# Substitutions in a minibinder for ribosomal protein bS6

The target was the bacterial small ribosomal subunit protein bS6.

Target sequence: MRYYETMMILKSSLDHEGTEGVITNFKGLIQKLGGKVIDEERWGRRKLAYPIKHQESGIYAILYFTGEGDLVKELDRVMKITDEVTRYRIVKRDDLLKKSLMRGE

Starting binder sequence: SLDNPLEFYVKNLDTGIDNYAFPEDEDADSLEIELYPGRFEIWPVKEGVPINGVAVEVPASVRSRTFRLEPVDDRPRVEEIPPQ

Predicted complex (target, then binder):
Amino acid sequence: MRYYETMMILKSSLDHEGTEGVITNFKGLIQKLGGKVIDEERWGRRKLAYPIKHQESGIYAILYFTGEGDLVKELDRVMKITDEVTRYRIVKRDDLLKKSLMRGE
Amino acid sequence: SLDNPLEFYVKNLDTGIDNYAFPEDEDADSLEIELYPGRFEIWPVKEGVPINGVAVEVPASVRSRTFRLEPVDDRPRVEEIPPQ
């Protein structure tokens, strides 16, 4: 079991319901694949210092989750083909395990 | 890679807007970005911390310039890509 972070930049044209729908779908996918969402951060709509796929703004969301390596491969595949996702990355966060152990989690 | 993601901090010095930039491909060893006219600082990110930034200027006489970014010994290598 490993800790992961995924940062997503979503199309700025999404409204609140669209944004919630996309994020909920990815949380559901993580759970379906045997993972667990442990936290999230919402940075909201932000201007970009440089354009990404011709977008000059984006909606930032970060999910923190646990899972196995096969989960990450499938999550990556789905994010890559999701039109509402302008950019994303997935990063190992094994440092969160150390922080969780220090907090008694 | 998932262990050592490629990431840069990019700040537009004219507007003060900043973002973290990263490639779509997790295995990429470089990042290409298109910058509109302005003054920018570009910093490689190491362990979540921007380090050793460089200034980049795109003159108002062009629509944009594309750069390839690479971290070389914790320093940014910024190479302009000529138009095709």
């Amino acid at each position: 079991m490993r800790y992961y972070e995924t940062m997503m930049i979503l199309k700025s044209s999404l409204d609140h319901e669209g944004t919630e729908g996309v994020i909920t779908n990815f949380k559901g996918l993580i759970q379906k694949l045997g993972g667990k969402v442990i936290d999230e951060e919402r940075w909201g709509r932000r201007k970009l210092a440089y354009p990404i796929k011709h977008q000059e703004s984006g909606i930032y969301a970060i999910l923190y989750f646990t899972g196995e390596g096969d989960l990450v491969k499938e999550l990556d595949r789905v994010m890559k083909i999701t039109d509402e996702v302008t950019r994303y990355r997935i990063v190992k966060r094994d440092d969160l395990l150390k922080k969780s152990l220090m907090r008694g989690e | 890679s998932l262990d050592n993601p490629l990431e840069f901090y990019v700040k537009n010095l004219d507007t003060g807007i900043d973002n973290y930039a990263f490639p779509e491909d997790e295995d990429a060893d470089s990042l290409e970005i298109e910058l509109y006219p302005g003054r920018f600082e570009i910093w490689p990110v190491k362990e979540g911390v921007p380090i050793n930034g460089v200034a980049v200027e795109v003159p108002a006489s062009v629509r944009s310039r594309t750069f390839r970014l690479e971290p070389v010994d914790d320093r940014p290598r910024v190479e302009e890509i000529p138009p095709q």

All structures and binding effects described here were computed, and none were measured.

## Step 1

Change: proline in place of Tyr20 and glutamine in place of Glu26. Predicted effect on the binder's hold on the target: far tighter.

Tyr20, on the binder's second strand, had only grazed the target's Tyr50, whereas proline nestled against the target's Met7, Trp43 and Tyr60. In a binder loop, Glu26 had sat near the like-charged Asp76 of the target; neutral glutamine hydrogen-bonded to the backbone of the target's Ile90. Better nonpolar packing and relief of repulsion may both have helped, although the binder's Asn19 lost some hydrogen bonds. This variant became the parent sequence.

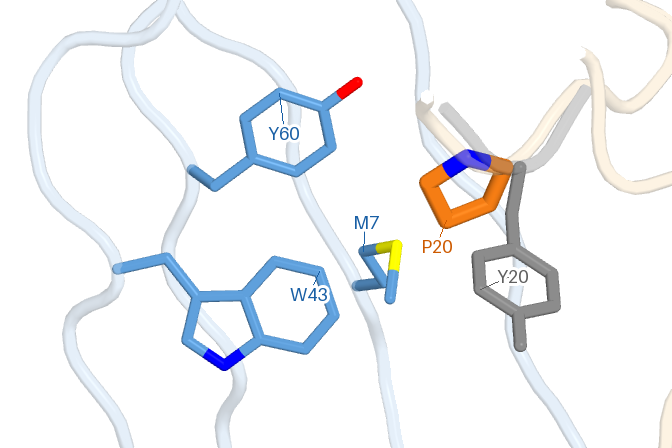
Proline (orange) in place of Tyr20 (gray), with the target's Met7, Trp43 and Tyr60 in blue. In every panel, a dashed line is a polar contact in that particular model; a bond that most other predictions lack is treated as absent in the text.

## Step 2

The variant with methionine in place of Leu2, tyrosine in place of Phe22 and glutamate in place of Ile33 was predicted to lose much of its affinity.

No reliable binding pose emerged. In the parent, Leu2 had rested on the target's Val72, Ile90 and Lys92, and Ile33 on its Tyr50. Phe22, in a loop, had lain against the target's Met7, Ile9 and Arg87 through Arg89. Added polarity at 22 or 33 may have spoiled this packing, but no single cause could be isolated.

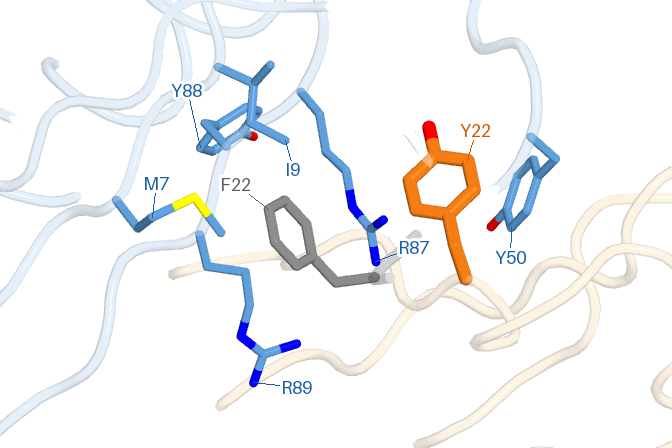
Tyrosine in place of Phe22, with the target's Met7, Ile9, Tyr50 and Arg87 through Arg89.

## Step 3

With valine in place of both Phe22 and Glu34, predicted affinity went down sharply.

Val22 kept the backbone hydrogen bond to the target's Arg87 but no longer reached its Met7, Ile9 or Tyr88. The binder's Gln26 also lost its hydrogen bond. Position 34 was peripheral before and after, so the smaller side chain at 22 seemed the likelier cause.

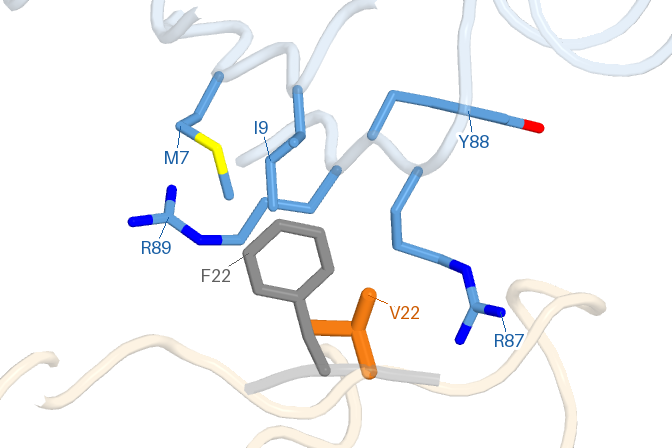
Valine in place of Phe22, with the target's Met7, Ile9 and Arg87 through Arg89.

## Step 4

For the binder in complex with the target, valine in place of Ile17 with aspartate in place of Phe22 was predicted to be strongly affinity-reducing.

The variant could not be placed with confidence. Ile17, on the second strand, had covered the target's Lys47, Leu48 and Ala49, and valine was a modest trim. Aspartate was more drastic, probably putting a charge where an aromatic ring had met nonpolar surface.

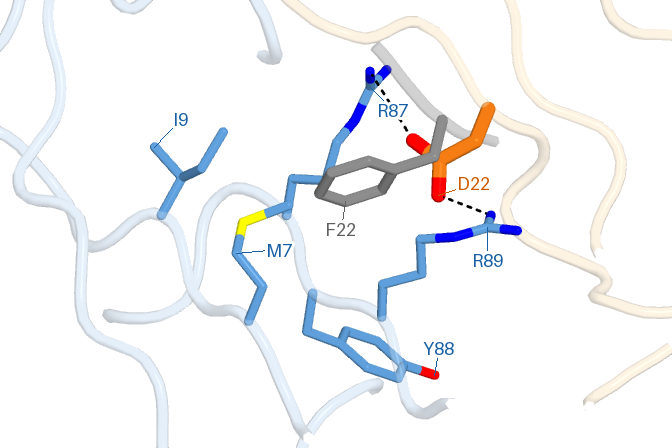
Aspartate in place of Phe22, with the target's Met7, Ile9 and Arg87 through Arg89.

## Step 5

Change: alanine in place of Asn19 and arginine in place of the binder's Lys46. Predicted effect on its hold on the target: looser.

Asn19 had touched the target's Leu48 and hydrogen-bonded to the backbone of its Ala49. Alanine, whose methyl group cannot form such a bond, only brushed the target's Ala49 and Tyr60. Binder position 46 made no lasting contact either way, which pointed toward the loss at 19.

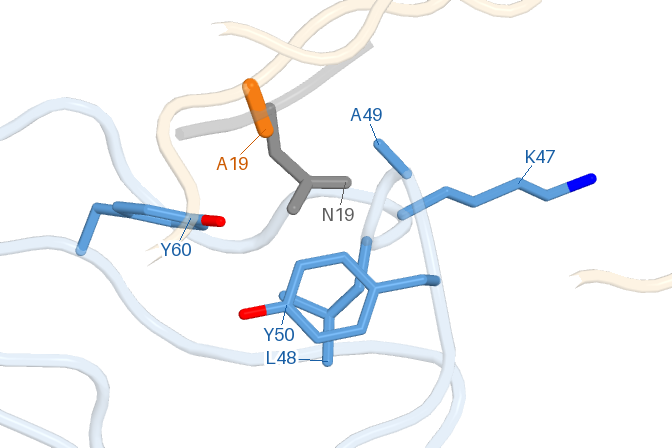
Alanine in place of Asn19, with the target's Lys47 through Tyr50 and Tyr60.

## Step 6

The variant with glutamate in place of Asp18, serine in place of Asn19 and arginine in place of the binder's Glu47 was predicted to gain affinity.

Serine preserved the hydrogen bond to the target's Ala49 and sat against that residue and Tyr50, while the backbone of the binder's Pro20 gained a bond to Tyr50. Glu18 gave up the backbone bond Asp18 had made to the target's Arg46, and Arg47 stayed clear of the interface. A smaller polar residue at 19 may have let the strand settle closer, though its share was not isolated. All three substitutions entered the parent sequence.

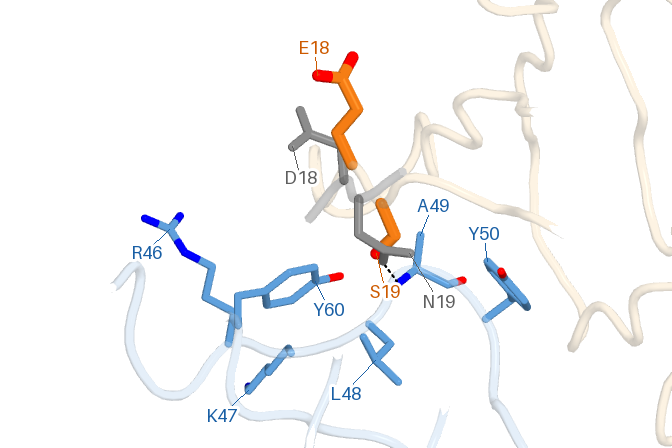
Serine in place of Asn19 and glutamate in place of Asp18, with the target's Arg46 through Tyr50 and Tyr60.

## Step 7

Predicted affinity for the variant with arginine in place of Pro23 and valine in place of Ile33 went down steeply.

Val33, on the third strand, still met the target's Tyr50, and position 23 remained marginal. However, the binder's Phe22 lost touch with the target's Ile9, and Gln26 lost its hydrogen bond. Proline restricts the backbone, so removing it may have loosened the loop carrying both residues.

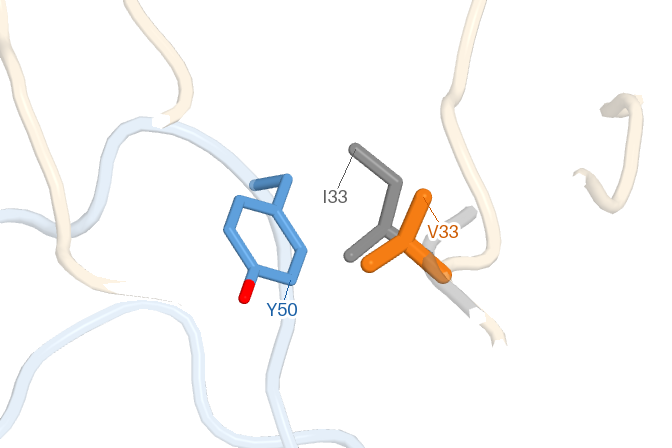
Valine in place of Ile33, with the target's Tyr50.

## Step 8

In the modelled complex, glutamate in place of Pro5 with aspartate in place of Ser19 was a strongly affinity-reducing change.

No dependable pose was found. Pro5 had made a nonpolar contact with the target's Val91, to which glutamate is poorly suited. Aspartate, unlike serine or asparagine, normally cannot donate a side-chain hydrogen bond, and so may have been unable to engage the backbone of the target's Ala49.

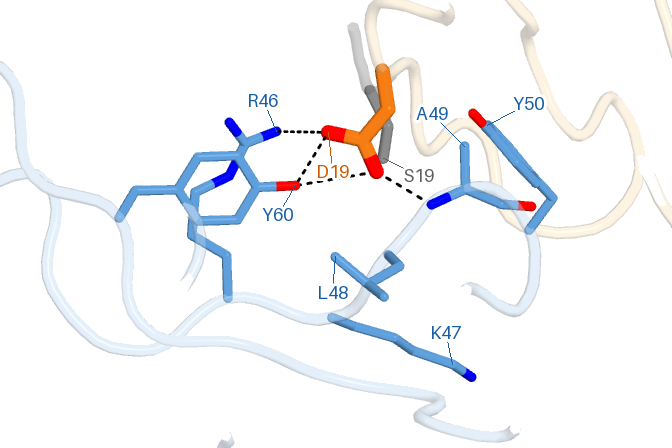
Aspartate in place of Ser19, with the target's Arg46 through Tyr50 and Tyr60.

## Step 9

Change: arginine in place of Asn12 and lysine in place of Ile17. Predicted effect on the binder's hold: far looser.

Position 12 only skimmed the target's Ala49 in either form. Lys17 lost isoleucine's packing along the target's Lys47 through Ala49, and the binder's Leu35 came away from the target's Tyr50. A flexible, positive side chain was probably a poor match for a largely nonpolar patch beside a lysine.

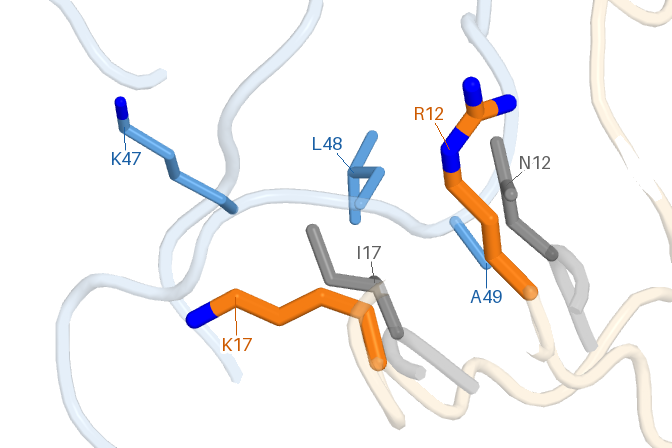
Lysine in place of Ile17 and arginine in place of Asn12, with the target's Lys47, Leu48 and Ala49.

## Step 10

The variant with lysine in place of Phe22, isoleucine in place of Glu24 and valine in place of Ile33 was expected to lose a great deal of affinity.

Its pose was too uncertain to interpret. Glu24 had formed a salt bridge with the target's Lys53, which isoleucine cannot do. Lysine at 22 removed the ring and would have brought positive charge near the target's Arg87 and Arg89. Either could have contributed, as could the shorter residue at 33.

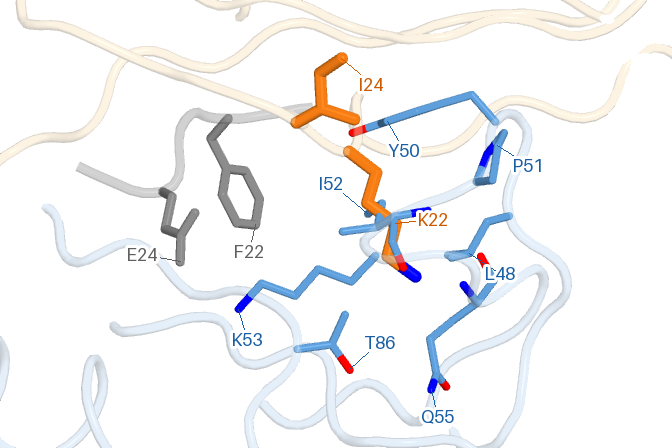
Lysine in place of Phe22 and isoleucine in place of Glu24, laid onto the parent's pose, with target residues including Tyr50, Lys53 and Thr86.

## Step 11

With glutamate in place of both Leu2 and Phe40, predicted affinity fell a long way.

Glu2 retained the backbone pairing with the target's Lys92 but left the nonpolar Val72 and Ile90, lying against Val91 instead. Phe40, on the binder's fourth strand, had scarcely reached the target, and glutamate made no stable contact. Lost hydrophobic packing at 2 was one plausible cause; disturbance of the binder's own fold at 40 was another.

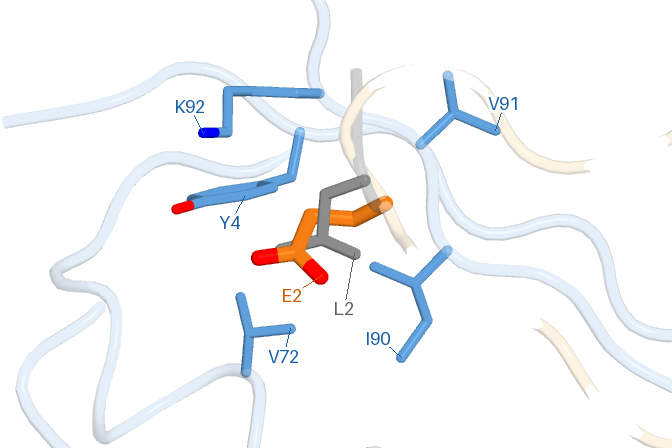
Glutamate in place of Leu2, with the target's Tyr4, Val72 and Ile90 through Lys92.

## Step 12

For the complex, aspartate in place of Glu18, leucine in place of Gln26 and lysine in place of Ile33 were together predicted to reduce affinity greatly.

No convincing arrangement emerged. Aspartate had already been tolerated at 18, making the others likelier culprits. Leucine could not reproduce glutamine's hydrogen bond to the target's Ile90, and lysine put a charge where isoleucine had met the ring of the target's Tyr50.

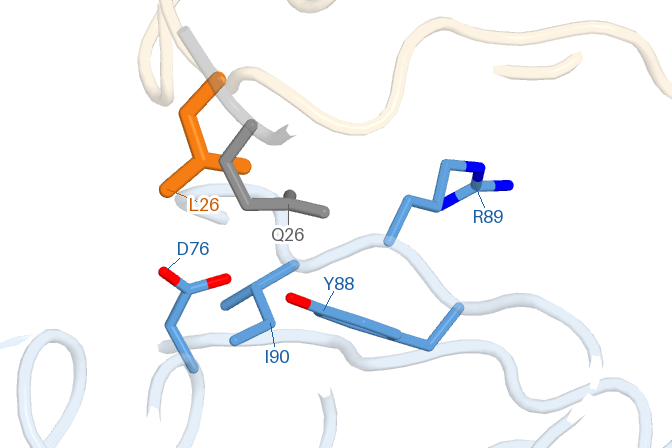
Leucine in place of Gln26, with the target's Asp76 and Tyr88 through Ile90.

## Step 13

Change: glutamate in place of Asp3 and leucine in place of Pro23. Predicted effect on the binder's hold: much looser.

Glu3 kept the salt bridge to the target's Lys92, and Leu23 made only glancing contacts. As in step 7, removal of Pro23 coincided with loss of the hydrogen bond from the binder's Gln26, supporting the idea that proline shaped this loop.

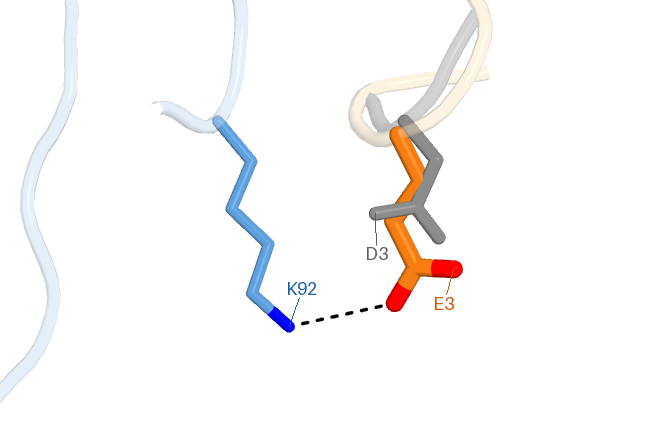
Glutamate in place of Asp3, with the target's Lys92.

## Step 14

The variant with tyrosine in place of Phe22 and tryptophan in place of Phe40 was predicted to lose considerable affinity.

Trp40 gained packing against the target's Ala49 and Tyr50. Tyr22 stayed along the target's Arg87 through Arg89 but lost Met7 and Ile9, perhaps because its hydroxyl suited those nonpolar residues poorly. The bulkier tryptophan might also have strained the binder.

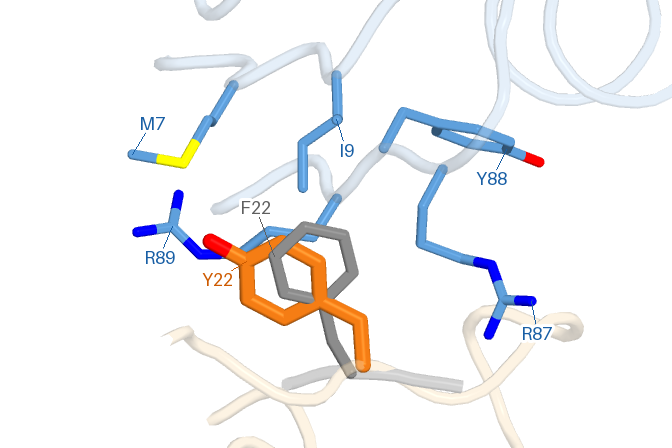
Tyrosine in place of Phe22, with the target's Met7, Ile9 and Arg87 through Arg89.

## Step 15

Predicted affinity for the variant with tyrosine in place of Asp3 and isoleucine in place of Leu31 stayed about the same.

Tyr3 traded the salt bridge for packing on the target's Tyr4 and Val72 and a hydrogen bond to its Gly69 backbone. It also took over the backbone pairing with the target's Lys92 from Leu2. Position 31 went from slight contact to no steady contact. Gains and losses apparently balanced, and the parent sequence was retained.

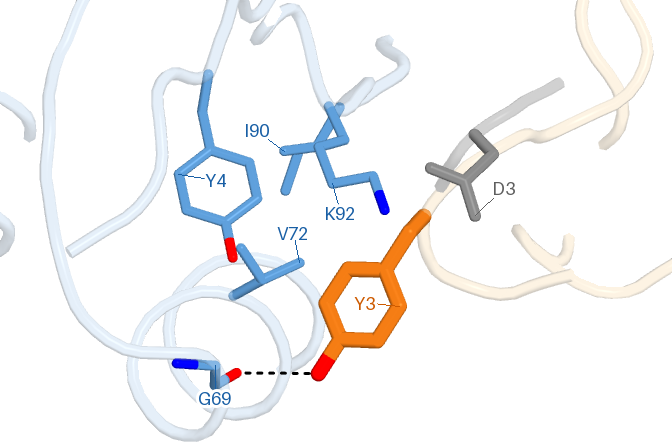
Tyrosine in place of Asp3, with the parent laid onto the new pose and the target's Tyr4, Gly69, Val72, Ile90 and Lys92.

## Step 16

For the bound complex, valine in place of both Ile17 and Pro44 was predicted to be an affinity-enhancing change.

Val17 covered the target's Lys47 through Ala49 as isoleucine had, suggesting that Asp22 had been the trouble in step 4. Position 44 stayed away from the target. The binder's Val10 gained contact with the target's Ala49, while Ser19 and Pro20 lost some interactions, so the contacts did not explain the improvement. Valine suits strands and may have steadied the fold. This variant became the parent sequence.

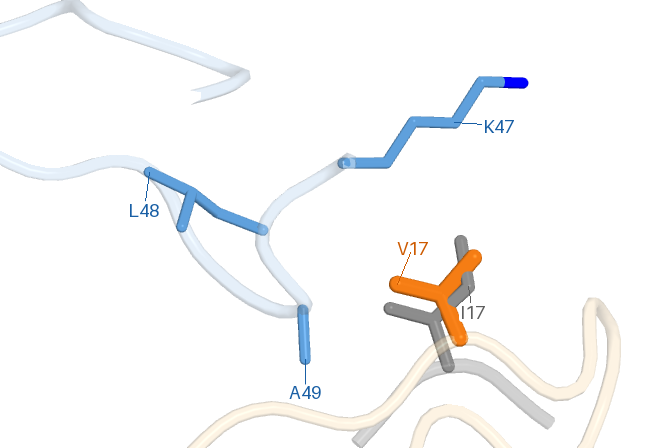
Valine in place of Ile17, with the target's Lys47, Leu48 and Ala49.

## Step 17

Change: serine in place of Val10 and arginine in place of Ser19. Predicted effect on the binder's hold: far looser.

The complex could not be modelled with confidence. Val10, on the first strand, had supplied nonpolar contact with the target's Ala49 and Tyr50, which serine would weaken. Arginine was probably too bulky for a site that had accommodated serine and asparagine.

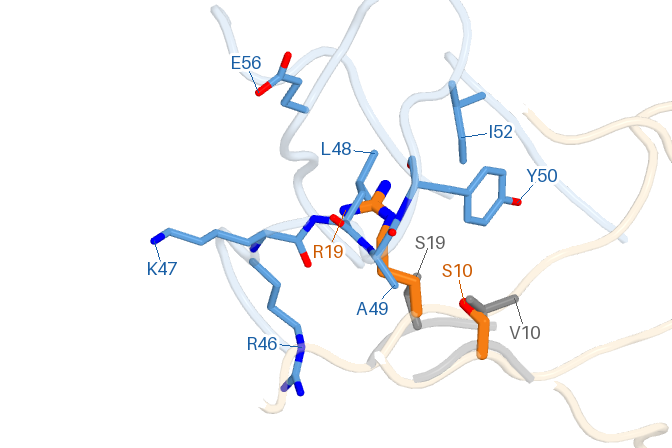
Arginine in place of Ser19 and serine in place of Val10, laid onto the parent's pose, with target residues including Arg46 through Tyr50.

## Step 18

The variant with tryptophan in place of Leu2, leucine in place of Ser19 and aspartate in place of Gln26 was predicted to lose much of its affinity.

Again no trustworthy pose appeared. Tryptophan may have crowded the target's Val72 and Ile90, leucine offered no side-chain hydrogen bond to its Ala49, and aspartate would have restored negative charge near its Asp76.

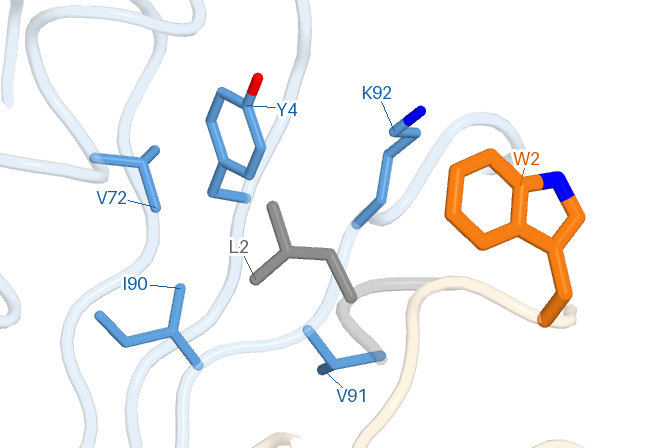
Tryptophan in place of Leu2, laid onto the parent's pose, with the target's Tyr4, Val72 and Ile90 through Lys92.

## What bS6 wants from a binder

The best design came from step 16 and carried the substitutions of steps 1, 6 and 16. It had a confidently modelled interface and was predicted to bind far better than the starting binder.

Final sequence: SLDNPLEFYVKNLDTGVESPAFPEDQDADSLEIELYPGRFEIWVVKRGVPINGVAVEVPASVRSRTFRLEPVDDRPRVEEIPPQ

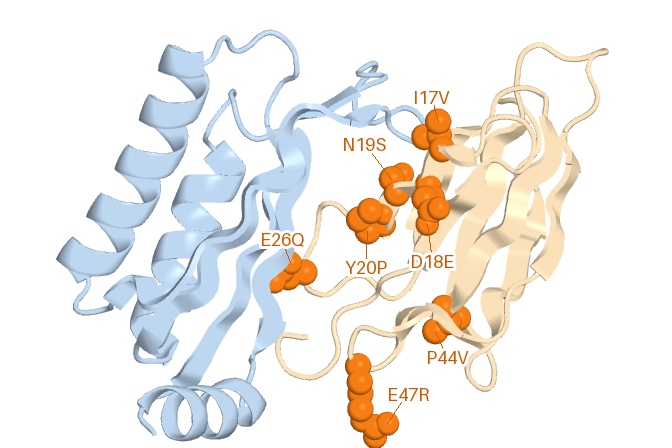
The final complex, with the target in pale blue, the binder in pale orange and side chains that differ from the start as orange spheres.

Because substitutions always came in groups, preferences at single positions remained inferences. The predictions favored phenylalanine at binder position 22 and proline at 20, covering the target's surface around Met7, Ile9, Tyr60 and Arg87 through Arg89. They favored aliphatic side chains at binder positions 10, 17 and 33 against the target's Lys47 through Tyr50, with leucine at 2 and proline at 5 against its Val72, Ile90 and Val91.

Among polar binder positions, they favored a small, neutral hydrogen-bonding residue at 19 and glutamine at 26, both reaching the target's backbone. Acidic residues at 3, 7 and 24 paired with the target's Lys92, Arg89 and Lys53, although tyrosine was tolerated at 3.

The predictions argued against replacing the binder's Phe22 or Pro23, putting charge on its nonpolar contacts, placing bulky, charged or nonpolar residues at 19, and bringing an acidic side chain near the target's Asp76.